Student: The target is a DUF6457 domain-containing protein from Actinomycetes: MSTDLPPIEALPPIEAWVQHVCAELDVHPGLVDLRPLLDMTRDVAHQVDRPAAPVTAFIAGIAVASGGDARVVAERVSELAHAWTSEQQEVDR

The starting minibinder is: KKPPTEEDVKEFLAVSKAVLDAALKLAKENPGSIKVIVAVLYTIVTIIAGYQIFLEDMAEAAAEAKKAKKKKQ

Every structure and binding outcome here is predicted, and none is measured. Can I order A23L/I48F/I53Q without worrying about losing binding?

Tutor: No, predicted binding drops sharply. In the start, binder A23 touches target F58, binder I48 meets target I14, and binder I53 lies against target T41, R42 and H46. The variant has no reliable pose, so crowding and lost hydrophobic packing are only guesses. The start remains the incumbent, our best design so far.

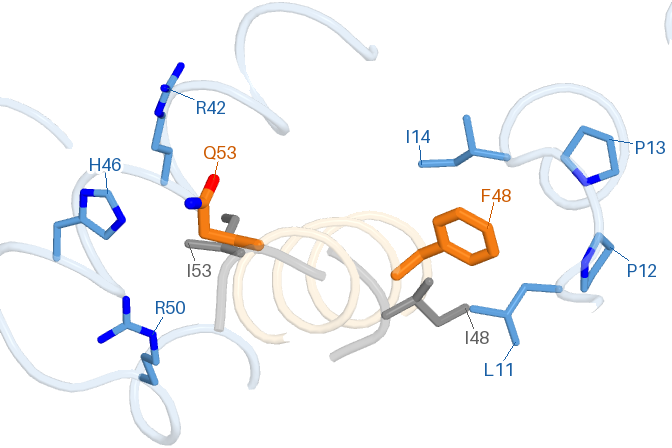
I48F and I53Q near target I14, R42 and H46, with old side chains gray, new ones orange and target residues blue. The close-ups each come from a single predicted structure, whose polar contacts are dashed; the discussion ignores those that don't recur across predictions.

Student: Does Y42V/T43I/Q52V make this a better binder?

Tutor: No, a far worse one is predicted, with no trustworthy placement. Binder Y42 normally hydrogen-bonds to the target's L31 backbone and nestles among its V32, L37, A57, A60, G61 and V64. The other two positions make little contact, so I suspect valine is too short to replace that ring.

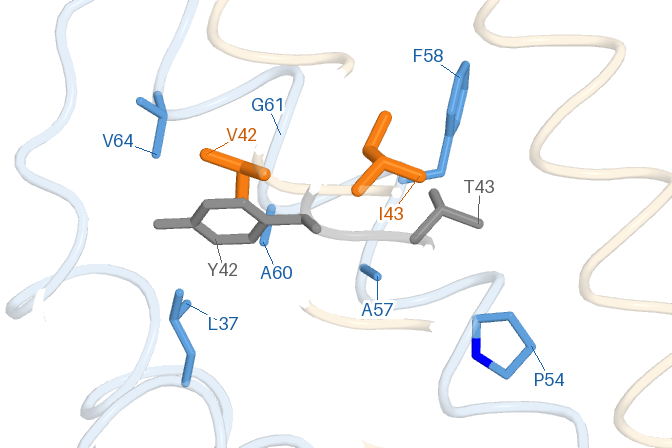
Y42V and T43I beside target L37, P54, F58 and V64.

Student: Is Y42R/I53Y/D57T an improvement over the incumbent?

Tutor: No, it's a large predicted step backward. Arginine brings charge to binder Y42's hydrophobic site, and threonine cannot keep binder D57's salt bridge to target R50. Either could hurt, as could the bulkier residue 53, but there is no dependable pose to inspect.

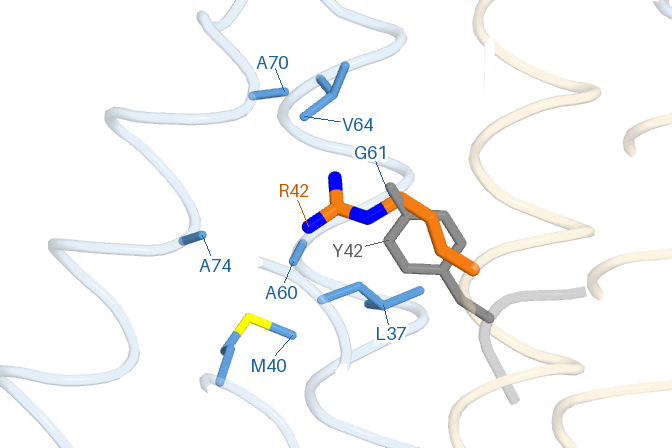
Y42R among target L37, M40, A60 and V64.

Student: How would you characterise the impact of K1Q/L41F/V45Y on the bound state?

Tutor: The modelled bound state is strongly destabilised, and its geometry is uncertain. In the incumbent, binder L41 rests on target V21, and binder V45 on target I14, L34 and L37. Aromatic rings may be too large there. Binder K1 only grazes the target.

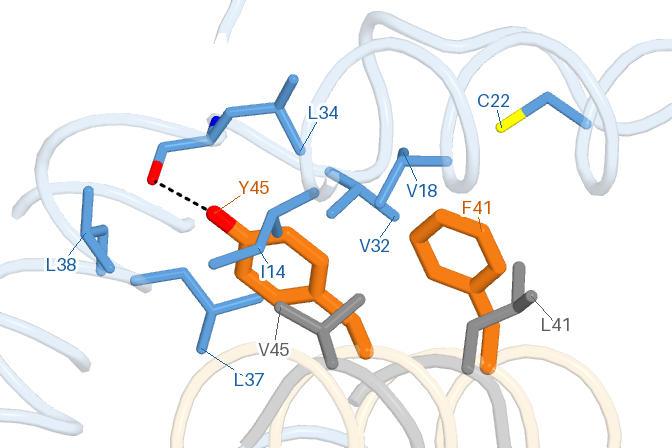
V45Y and L41F near target I14, V18, L34 and L37.

Student: Can I make F12M/S16M/Y42T without losing binding?

Tutor: No, binding is expected to fall steeply, and no convincing complex forms. The binder gives up the F12 ring against target R50 and P54, along with the Y42 ring. Threonine probably leaves the tyrosine's site underfilled, though this design doesn't isolate that.

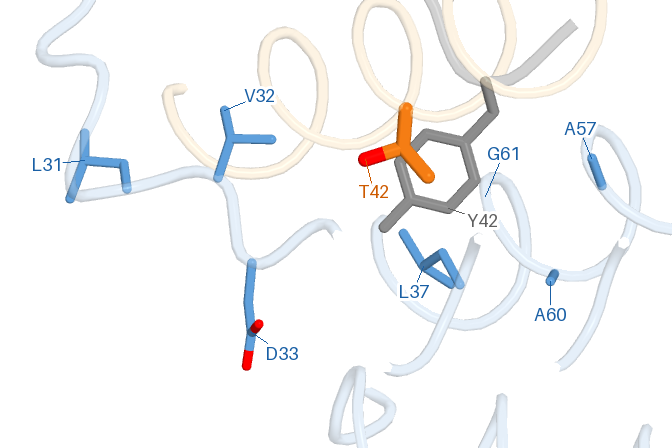
Y42T beside target L31, V32, L37 and A60.

Student: Does I37K/F54I give a better binder?

Tutor: Yes, the prediction says it does, making it the incumbent. Binder I37 touches target L25 and V27, whereas the lysine finds no steady partner. Binder residue 54 keeps its contact with target R50, which binder P4 now also meets. Some packing disappears elsewhere, so the contacts don't readily explain the gain.

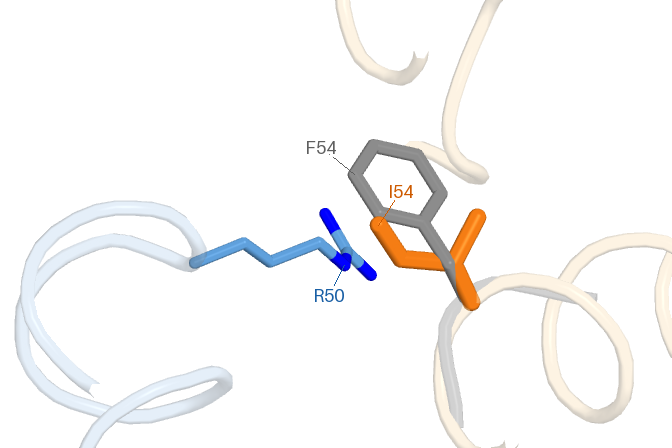
F54I beside target R50.

Student: Is T46G an improvement on that incumbent?

Tutor: Yes, a predicted improvement, and it carries forward. The threonine presses against target T41, A53, P54 and A57, while glycine hardly reaches that surface. Binder V19 gains target P54 and F58, and binder I53 gains target A45, although binder Y42 loses its hydrogen bond. Removing the side chain may let the helices settle more comfortably.

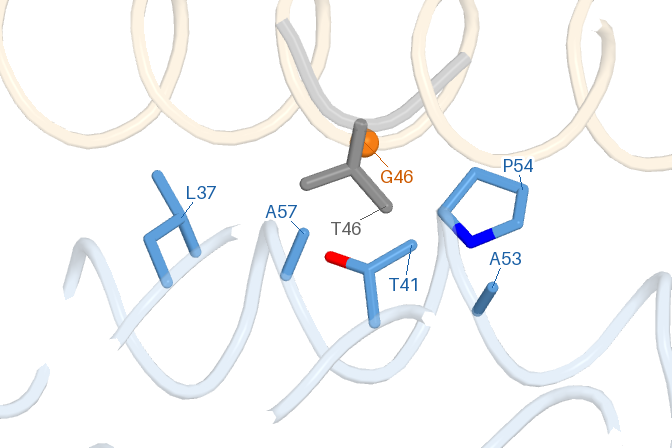
T46G facing target T41, A53, P54 and A57.

Student: What does P4E/T43I/A49N do to the bound state?

Tutor: It is greatly destabilised in the model. Binder residue 4 lets go of target R50, and binder K2 loses its backbone hydrogen bond to that arginine. Yet the new isoleucine reaches target F58, and the asparagine extends beyond target T41 to I14 and L38, hydrogen-bonding to the latter's backbone. Burying a polar amide where alanine fits may cost more than those contacts repay.

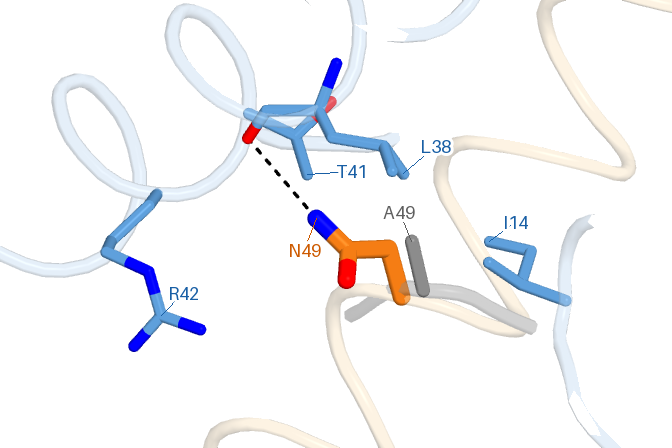
A49N near target I14, L38 and T41, with the old binder laid onto the new pose.

Student: Can I order Y42F/I54F and expect to keep binding?

Tutor: No, computed binding drops a long way. Binder F42 still touches target L37, A60, G61 and V64, and the restored binder F54 still meets target R50. The missing hydroxyl may matter, although it makes no hydrogen bond to the target in this incumbent, or position 54 may prefer isoleucine. The contacts don't settle it.

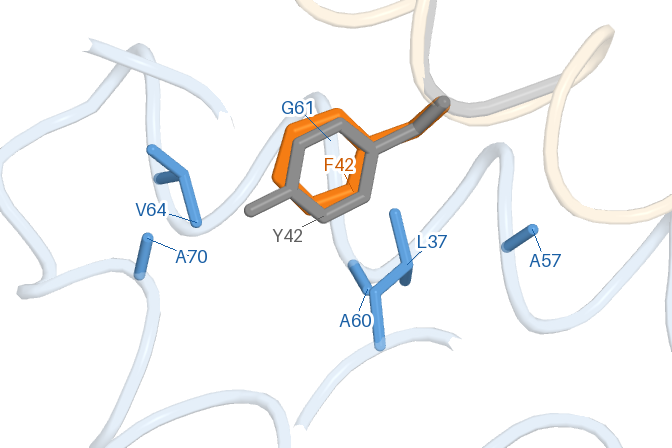
Y42F among target L37, A60, G61 and V64, with the old binder superimposed on the new pose.

Student: Does K2Q/S16T/A39G make the binder better?

Tutor: No, it is predicted to be worse. Binder residue 2 keeps its backbone hydrogen bond to target R50, and binder residue 16 stays marginal. Glycine, however, gives up alanine's packing against target F58, and binder V19 loses target P54 and F58. A39G is my suspect, since it removes a contacting methyl and can loosen a helix.

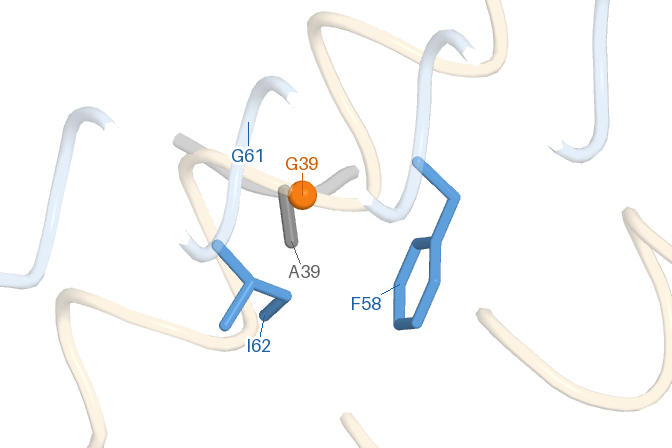
A39G opposite target F58, G61 and I62.

Student: Is K35V an improvement over the incumbent?

Tutor: Yes, it improves predicted binding and takes over. The lysine touches target A65, while valine covers both A65 and I62. A compact hydrophobic side chain plausibly suits this nonpolar patch. Binder Y42 also regains its hydrogen bond to the target's L31 backbone.

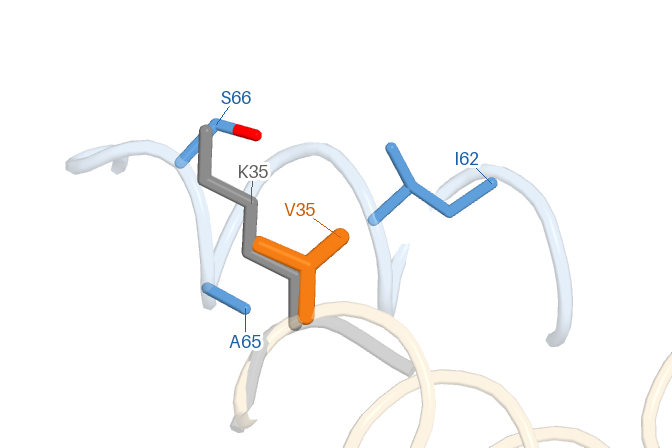
K35V beside target I62, A65 and S66, with the old binder overlaid on the new pose.

Student: How does A39I/Q52I/I53L affect the bound state?

Tutor: The predicted complex is severely destabilised. Binder I39 adds target I62, but binder V35 loses it. Leucine at 53 keeps target T41 and R42 while dropping A45 and H46, and binder E56 loses its salt bridge to target R42. Binder residue 52 makes little contact either way. Side-chain shape seems to matter beyond hydrophobicity.

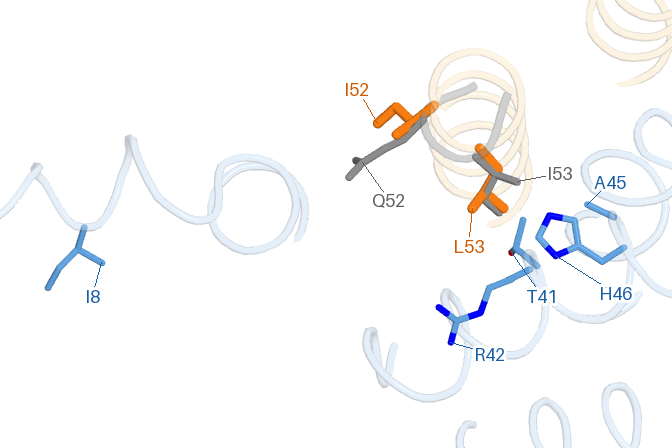
I53L and Q52I near target I8, R42, A45 and H46.

Student: Can I order S33N/V35K/V45I without sacrificing binding?

Tutor: Yes, predicted binding holds about steady, so the incumbent stays. Binder residue 35 trades target I62 for S66, while isoleucine at 45 adds target L34 to L37. Binder residue 33 has no lasting contact. A gain at 45 may offset the return to lysine.

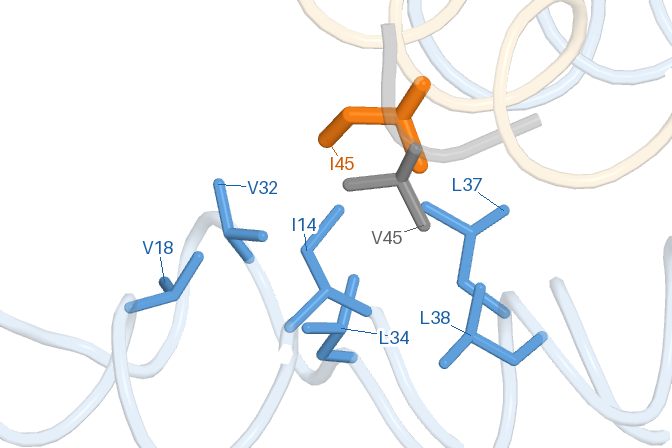
V45I among target V18, L34 and L37.

Student: Does K1S/A22Y/V45I make a better binder?

Tutor: Yes, by prediction it does, and it becomes the incumbent. Binder A22 has no steady contact, but tyrosine reaches target F58. Binder residue 45 now touches target V18 as well as L37, while binder residue 1 largely releases target H46. The added hydrophobic contact probably helps, though no single substitution can take the credit.

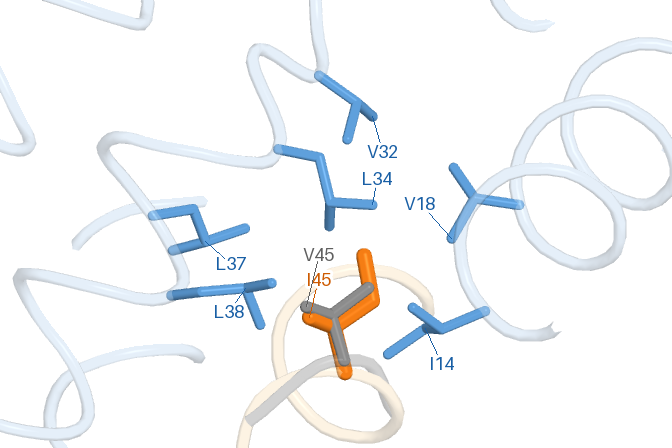
V45I with target I14, V18 and L37.

Student: Is I34N/Y42R/A49G an improvement on that design?

Tutor: No, it's a major step backward in the model. Arginine keeps target L37, G61 and V64, but loses L31, V32, A60 and the backbone hydrogen bond. Glycine at 49 only brushes target T41, where alanine packs, and binder residue 34 stays peripheral. Charge in the tyrosine's hydrophobic site is a likely contributor.

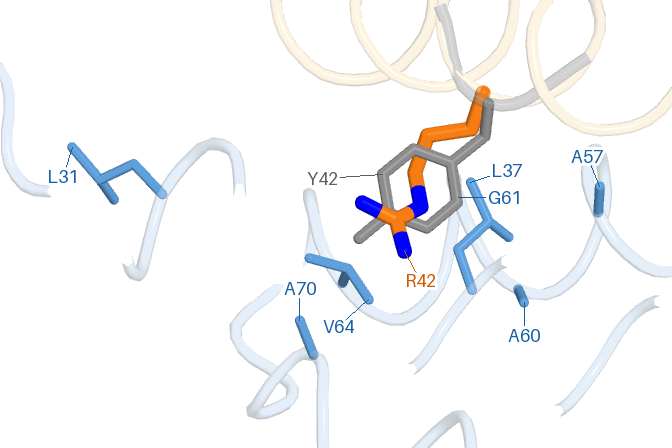
Y42R surrounded by target L31, L37, A60 and V64.

Student: How would you characterise the effect of V19I/D57E on the bound state?

Tutor: Its computed stability is essentially unaltered, and the incumbent stands. Binder I19 adds target P54 to V55 and F58. Glutamate preserves aspartate's hydrogen bond to target H46 and salt bridge to target R50. Both substitutions conserve the chemistry, which may explain the tolerance.

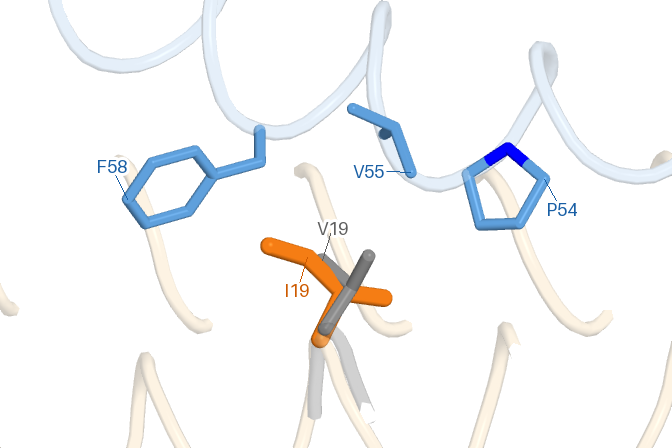
V19I against target P54, V55 and F58.

Student: Can I make E11F/I53R without worrying about binding?

Tutor: No, predicted binding drops. Phenylalanine keeps the contact with target P51 and removes a negative charge near target D49. But arginine puts a positive charge beside target R42 and loses isoleucine's packing on target T41, A45 and H46, which probably outweighs any relief.

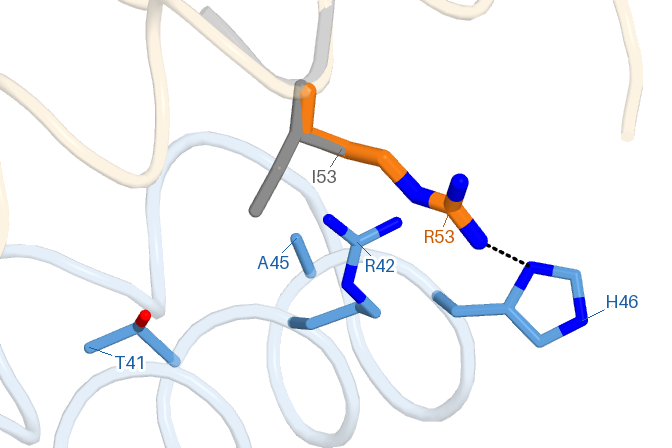
I53R next to target T41, R42, A45 and H46.

Student: Which design comes out best overall?

Tutor: The one carrying K1S/A22Y/K35V/I37K/V45I/T46G/F54I. It is predicted to bind far better than the start, with a confidently modelled interface.

Its sequence is: SKPPTEEDVKEFLAVSKAVLDYALKLAKENPGSIVVKVAVLYTIIGIIAGYQIILEDMAEAAAEAKKAKKKKQ

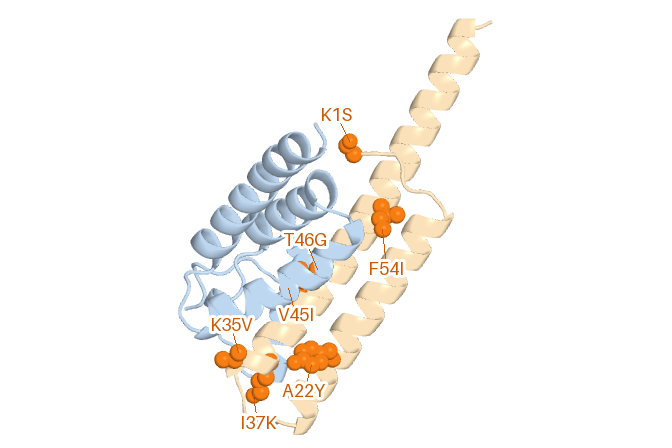
The whole final complex, with the target pale blue, the binder pale orange and side chains that differ from the start as orange spheres.

Student: What does this target want from a binder?

Tutor: The predictions favor a closely fitted hydrophobic face built around binder Y42, which sits among target L37, A60, G61 and V64 and hydrogen-bonds to the target's L31 backbone. Every design replacing it fares far worse, even with phenylalanine, though each includes other substitutions.

Target F58 is best covered by binder V19, Y22, A23, L26 and A39, with a compact valine at binder 35 for target I62 and A65. Along the binder's second helix, the favored pattern is aliphatic side chains at 41 and 45, glycine at 46 and alanine at 49. Only T46G and K35V show their predicted benefit alone.

Farther along, the models favor binder I53 against target T41, R42, A45 and H46, binder I54 against target R50, and acidic residues at binder 56 and 57 to pair with target R42 and R50. They disfavor designs with aromatics at binder 41 and 45, with either alanine at 39 or 49 replaced, or with I53 exchanged, whether for a similar leucine or for an arginine facing the target's own positive charge.